Engineer: The target is the peptide methionine sulfoxide reductase MsrA from Alphaproteobacteria: MRLTTLFATLFAAFFTTLPALAQTQTALVAGGCFWCVESDFRRVDGVTDVRVGFAGGSKANPEYKEVASGRTDHLEVTQITFDTGQISYRQVLDLFLRSIDPFDAGGQFCDRGMQYSTAIFATPDQQPIAQAAIAAAEAELGKSIVTPVRDMATFYPAEEFHQNYANSDERTLTRFGWIARKDAYKNYRDACGRDAQVRRIWGSDAPFVGG

The starting design is a 94-residue minibinder: PPITPEQFKEMMEELEDYLEELEEQYENGEDEDYEDGMSEEELKEAMEMVQEILKLMEDAEENGGDEEAFEKFEEDLSDEFYFFFEDYQFFRNF

Co-folded model of the target and the binder:
């Protein structure tokens, strides 16, 4: 007579789930008209800020009219800030490439000139990801694309007039009179032919066409 | 692409006509319904903007009407006035 009670000690492994740290990253891209690129990326989940401006040229602190007239070597660019917990740098670039004409070496759509050329400005850590995004786009399209990966450059913000232009209720004078900037943007975007051309190139993969 | 001297002169004539239209609206003196048209203040601002653009365009023509004169014209415009000029040029043929 001796009852030996075996106490099996249940080792409950305590799985602690740590919250993912929210981190931000920036992408700097040239996709033609920077109002268009800004409007597109402000609608992307995980994008937290969008600023328009100039980069890639030699002149410091360029003004809009200097760049828009083609008197500098700057491109129109968009700085996209995003939450890496929601969207990756690669996903941002894949959306960007599908928003442009990657075969146009003379500008983008209705906007002609070097200042409307495409580019990805990448830090050393971003370079291999940007090159991979380009290679994947080329493989999908079956054709080389003209969009270069360039070394990261200083971003010069455009004047506040240009920031979030596509969503602004502020009135501006156009040939149609004083209208809201968002309505001036819509008139410009509809006339430019961007959406139709992007649809021809990328088909159903064009993420921003239709709106 | 750079504006040609011929295109520049055509733009001046079109902006002169636009200024006349604005002046007629202002001289008719009605308070505009803000939902349907320009207010008196907005008409004054538009007239002042177009007048300043035209003055600088005339100066550029008098100063040789060449690429250097047109570059100075662009530099002398405020950004908002330059944007109006660029928008007007873009939609000329639509």
């Amino acid at each position: 007579m001796r009852l030996t009670t075996l106490f099996a000690t249940l080792f409950a492994a305590f799985f602690t789930t740590l919250p993912a740290l929210a981190q931000t990253q920036t992408a700097l891209v040239a996709g033609g008209c920077f109002w268009c690129v800004e409007s597109d990326f402000r609608r992307v989940d995980g994008v937290t800020d969008v600023r328009v401006g100039f980069a890639g040229g030699s002149k410091a602190n360029p003004e809009y009219k200097e760049v828009a007239s083609g008197r500098t070597d700057h491109l129109e660019v968009t700085q996209i800030t995003f939450d890496t917990g929601q969207i990756s740098y690669r996903q941002v670039l894949d959306l960007f490439l599908r928003s442009i004409d990657p075969f146009d070496a003379g500008g983008q759509f209705c906007d002609r000139g070097m200042q409307y050329s495409t580019a990805i400005f990448a830090t050393p850590d971003q370079q291999p990801i940007a090159q991979a995004a380009i290679a994947a786009a080329e493989a999908e399209l079956g054709k080389s694309i003209v969009t270069p990966v360039r070394d990261m450059a200083t971003f010069y913000p455009a004047e506040e007039f240009h920031q979030n232009y596509a969503n602004s209720d502020e009135r501006t004078l156009t040939r149609f009179g004083w209208i809201a900037r968002k309505d001036a943007y819509k008139n410009y975007r509809d006339a430019c032919g961007r959406d139709a051309q992007v649809r021809r190139i990328w088909g159903s993969d064009a993420p921003f066409v239709g709106g | 692409p750079p504006i040609t001297p011929e295109q520049f002169k055509e733009m001046m004539e079109e902006l002169e006509d636009y200024l006349e239209e604005l002046e007629e609206q202002y001289e008719n003196g009605e308070d505009e319904d803000y939902e349907d048209g320009m207010s008196e203040e907005e008409l004054k601002e538009a007239m002042e903007m177009v007048q300043e653009i035209l003055k600088l365009m005339e100066d550029a023509e008098e100063n040789g009407g060449d690429e250097e004169a047109f570059e100075k014209f662009e530099e002398d415009l405020s950004d908002e006035f330059y944007f109006f000029f660029e928008d007007y040029q873009f939609f000329r043929n639509f």

Where does it sit?

Analyst: Nothing here is measured; every structure and effect is a prediction. The binder's fourth helix lies across target residues Trp35, Tyr64, Phe161, Arg175 and Tyr188. Its second helix meets target Arg171, Leu173 and Trp178.

Engineer: What does the binder mutation Glu80 to Trp do?

Analyst: Glu80, in helix 4, grazes target Phe161 and Trp178. The mutation is expected to reduce affinity sharply. No reliable pose emerges, perhaps because the indole is too bulky, so the starting design remains the incumbent.

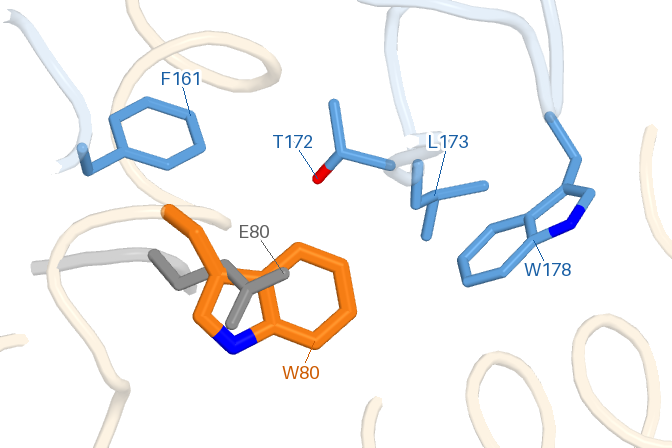
Glu80 to Trp near target Phe161 and Trp178, with the old side chain gray, the new one orange and target residues blue. The close-ups each come from a single predicted structure, whose polar contacts are dashed; the text follows the consensus of the predictions, so the two can differ.

Engineer: Glu75 to Lys with Asp79 to Asn?

Analyst: Glu75, in helix 3, makes a backbone hydrogen bond to target Lys65, while Asp79, in helix 4, sits near the target's acidic Glu63 and Glu159. The pair ranks better and becomes the incumbent. Lys75 has no stable contact, Asn79 brushes Lys65, and binder Glu14 gains a salt bridge to target Arg175. Relieved charge repulsion is plausible, though neither mutation is isolated.

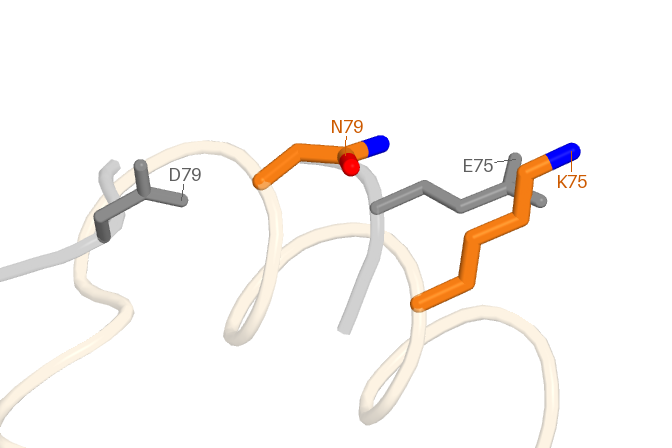
Asp79 to Asn and Glu75 to Lys, with the old binder laid onto the new pose.

Engineer: Glu14 to Asp and Glu42 to Asp?

Analyst: Glu14, in helix 1, has that salt bridge; Glu42, in helix 2, has one with target Arg171. This comes out ahead in the prediction, and both are kept. Asp14 only skims Arg175, but Asp42 retains its bridge and also packs against Arg171, suggesting a snugger fit.

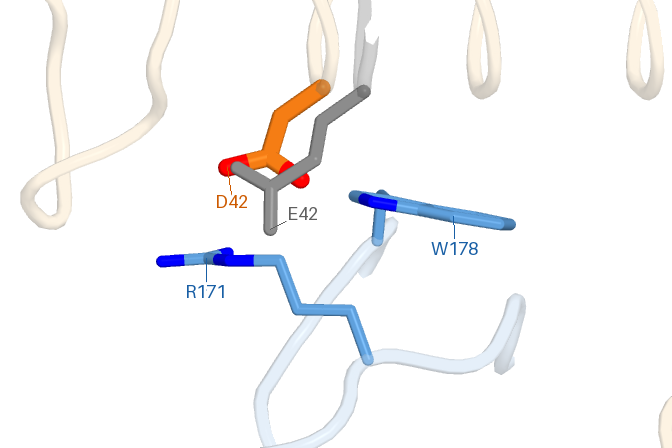
Glu42 to Asp beside target Arg171 and Trp178.

Engineer: Asp14 to Gly with Tyr82 to Val?

Analyst: Asp14 hardly reaches target Arg175, and Tyr82, in helix 4, rests on target Tyr64 and Lys65. The variant scores far below the incumbent, with no dependable placement. Valine may be too short to cover that surface, or glycine may loosen helix 1.

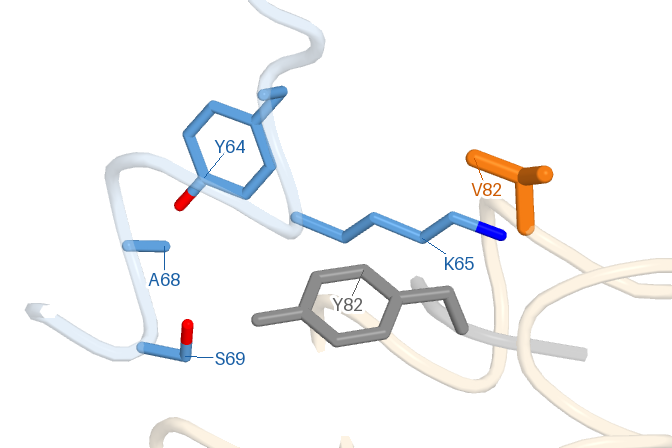
Tyr82 to Val near target Tyr64 and Lys65.

Engineer: What about returning Asp42 to Glu?

Analyst: Asp42 packs and pairs with target Arg171. Reversion is predicted to destabilize the complex greatly, so Asp stays. Glu42 merely grazes target Arg171 and Trp178, without the salt bridge. Since the charge is identical, side-chain length seems to matter.

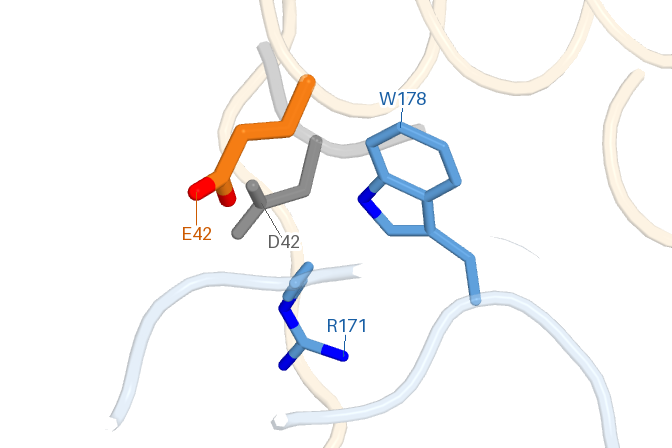
Asp42 to Glu beside target Arg171 and Trp178.

Engineer: Glu45 to Phe and Phe90 to Leu?

Analyst: Glu45, in helix 2, lies against target Trp178; Phe90, in helix 4, against target Cys110, Tyr188 and Ala191. They rank far worse and are dropped. The pose becomes uncertain. Leucine may underfill its patch, or phenylalanine may crowd Trp178.

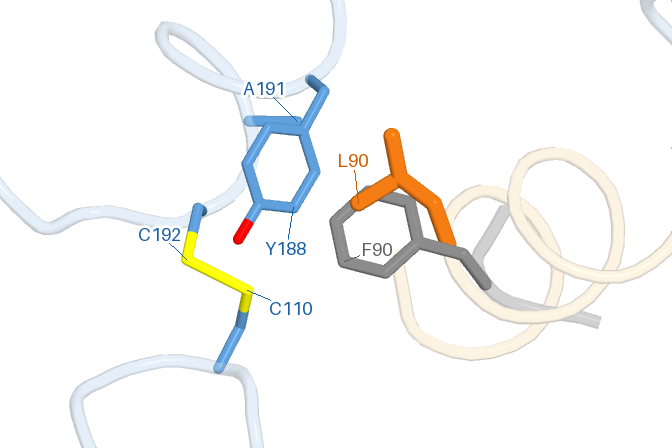
Phe90 to Leu among target Cys110, Tyr188 and Ala191.

Engineer: Tyr18 to Phe with Met49 to Arg?

Analyst: Tyr18, in helix 1, contacts target Gly177 and Trp178 and hydrogen-bonds to the latter's backbone. Met49, in helix 2, touches target Leu173 and Trp178. The pair comes out far behind the incumbent in the prediction, without a credible pose. Losing the hydroxyl or placing charge on a hydrophobic surface could each explain it.

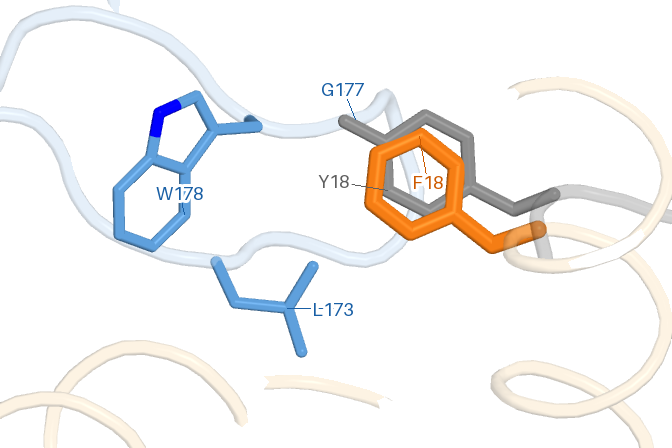
Tyr18 to Phe near target Leu173, Gly177 and Trp178.

Engineer: Glu10 to Asn and Glu45 to Ser?

Analyst: Glu10, in helix 1, brushes target Arg175, and Glu45 leans on target Trp178. A large reduction in affinity is expected, so neither is kept. Asn10 has no lasting contact, Ser45 still meets Trp178, and binder Met38 leaves target Arg171. Removing acids near those arginines may weaken attraction.

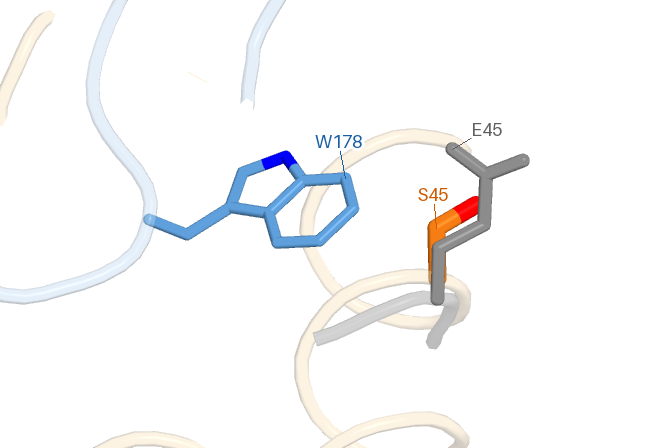
Glu45 to Ser beside target Trp178.

Engineer: Glu74 to Lys?

Analyst: In the incumbent, this helix 3 residue has no consistent partner. The mutation ranks worse and is discarded. Lys74 has none either. Hydrogen bonds appear elsewhere while binder Met49 leaves target Leu173, so the contacts give no clear explanation.

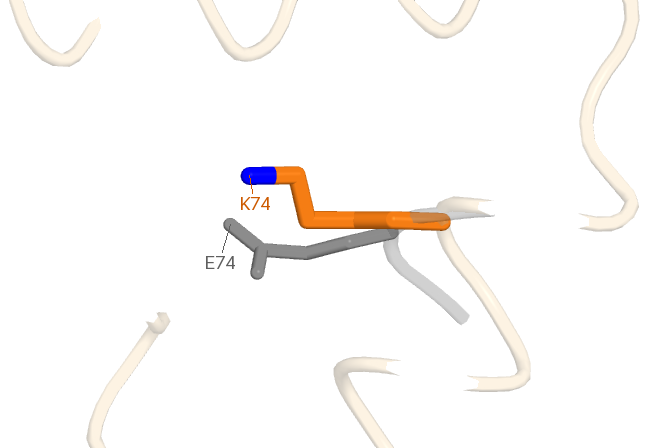
Glu74 to Lys, with the old binder laid onto the new pose.

Engineer: Asp66 to Thr?

Analyst: Asp66 sits in a loop, making no regular target contact. The variant scores about level with the incumbent, which stays. Thr66 is equally detached, probably explaining the indifference.

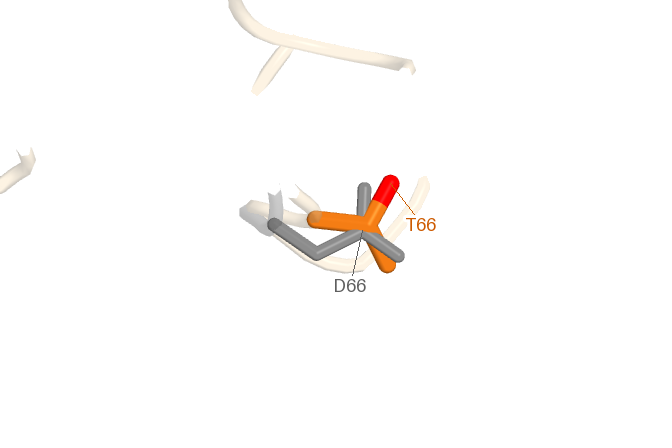
Asp66 to Thr, with no target residue close enough to draw.

Engineer: Phe83 to Leu?

Analyst: Phe83, in helix 4, packs against target Tyr64, Phe161 and His162. Leucine is predicted to stabilize the complex, giving a new incumbent. It keeps Tyr64 and Phe161, trading His162 for target Trp35 and Tyr165. Backbone hydrogen bonds form from binder Asp42 to target Trp178, and from binder Lys75 and Leu77 to target Lys65. The smaller side chain may seat better among these aromatic rings.

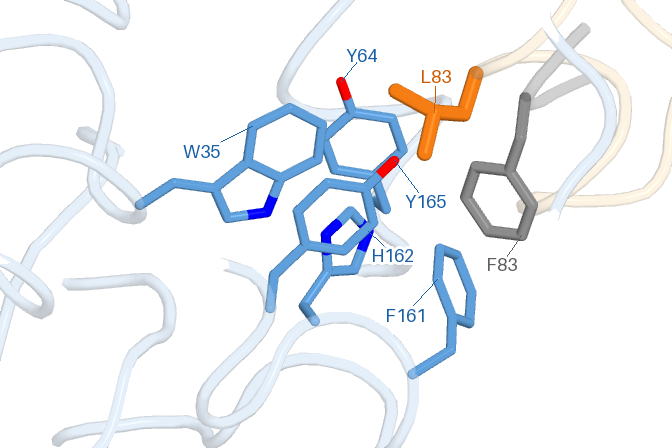
Phe83 to Leu among target Trp35, Tyr64, Phe161, His162 and Tyr165.

Engineer: Ala46 to Arg with Phe91 to His?

Analyst: Ala46, in helix 2, touches target Trp178. Phe91, in helix 4, contacts target Arg175, Phe176, Asn187 and Ala191. The pair scores far below the incumbent and cannot be placed reliably. Arginine may not fit, or histidine may be too polar.

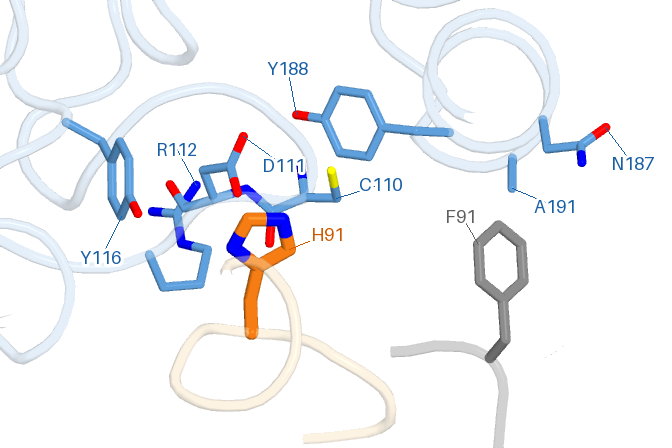
Phe91 to His, laid onto the earlier pose, near target Asn187, Tyr188 and Ala191.

Engineer: Asp31 to Arg and Met49 to Phe?

Analyst: Loop residue Asp31 has no steady partner, while Met49 now touches only target Trp178. Predicted affinity is essentially unchanged, and the incumbent stands. Arg31 stays unengaged; Phe49 reaches both target Leu173 and Trp178. Position 49 apparently tolerates another hydrophobic residue.

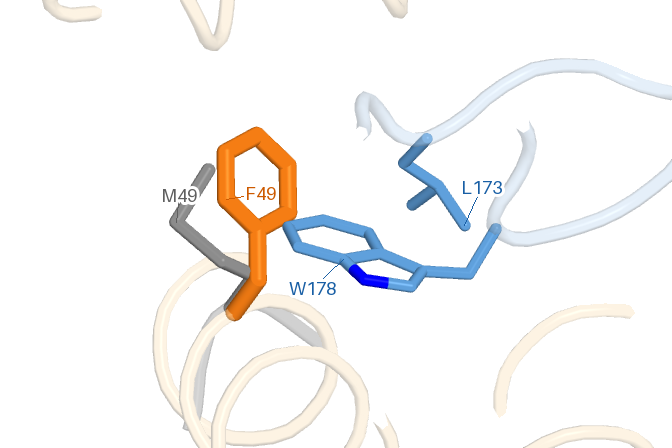
Met49 to Phe beside target Leu173 and Trp178.

Engineer: Asp36 to Met with Phe84 to Leu?

Analyst: Asp36, in a loop, makes a backbone hydrogen bond with target Arg171. Phe84, in helix 4, covers target Leu173 and Thr174. This comes out behind in the prediction and is dropped. Leu84 keeps those partners, but Met36 only skims Arg171, and binder Asp42 loses its bond to target Trp178. Either the lost bonds or a smaller packing surface could be responsible.

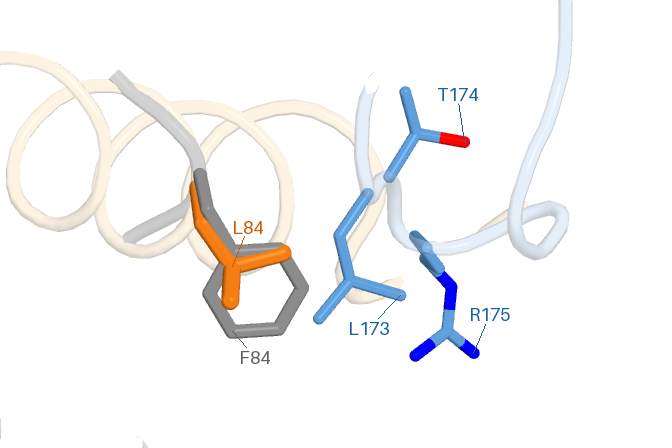
Phe84 to Leu near target Leu173, Thr174 and Arg175.

Engineer: Arg92 to Leu?

Analyst: Arg92, in helix 4, lightly touches target Arg175. The mutation is expected to reduce affinity, so arginine stays. Leu92 touches just as lightly, but the backbone bonds gained with Leu83 disappear while other contacts form. The effect may be an indirect shift in seating.

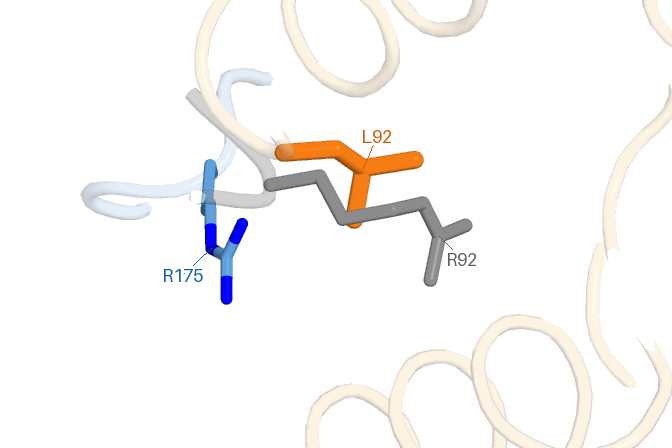
Arg92 to Leu near target Arg175.

Engineer: Glu30 to Pro and Ser39 to Thr?

Analyst: Both are loop residues without persistent target contacts. The pair ranks about the same and is not adopted. Neither replacement engages the target, which probably explains the tie.

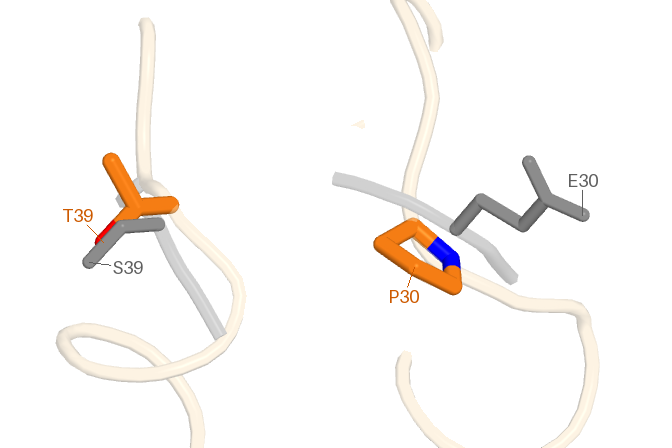
Glu30 to Pro and Ser39 to Thr, with no target residue close enough to draw.

Engineer: Glu80 to Gly with Tyr88 to Phe?

Analyst: In helix 4, Glu80 rests against target Phe161, and Tyr88 against target Arg175. These are predicted to destabilize the complex severely, so the incumbent holds. No trustworthy pose remains. Glycine may weaken the helix and its packing, or the missing hydroxyl may matter.

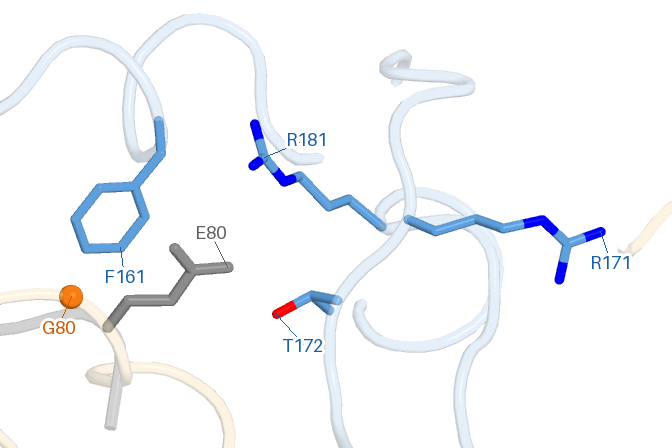
Glu80 to Gly, laid onto the earlier pose, near target Phe161, Arg171 and Arg181.

Engineer: Which design is best overall?

Analyst: The one from round 11, carrying Asp14, Asp42, Lys75, Asn79 and Leu83. It ranks far better than the start, with a confidently predicted interface: PPITPEQFKEMMEDLEDYLEELEEQYENGEDEDYEDGMSEEDLKEAMEMVQEILKLMEDAEENGGDEEAFEKFEKDLSNEFYLFFEDYQFFRNF

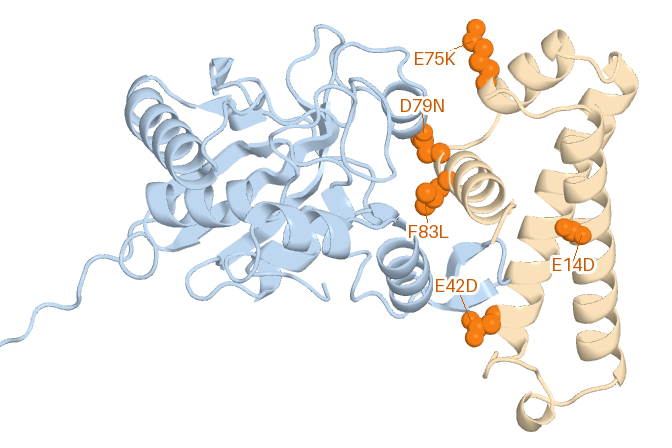
The final complex, target pale blue and binder pale orange, with side chains that differ from the start as orange spheres.

Engineer: What does this target want from a binder?

Analyst: Single mutations give the clearest guidance: the predictions favor a short acid at binder position 42 against target Arg171, and leucine over phenylalanine at 83 in the target's aromatic pocket. They also appear to favor neutral Asn79, which finally hydrogen-bonds to target Glu63 and Glu159.

The binder's Tyr82, Phe84, Tyr88, Phe90 and Phe91 supply aromatic packing along helix 4, while its Tyr18, small Ala46 and hydrophobic residue 49 surround target Trp178. The predictions favor preserving these, though that evidence comes from paired mutations. They disfavor tryptophan at 80, lysine at 74 and leucine at 92, and more tentatively, glycine in the helices or arginine against Trp178. Changing loops that lack target contact offers no predicted gain.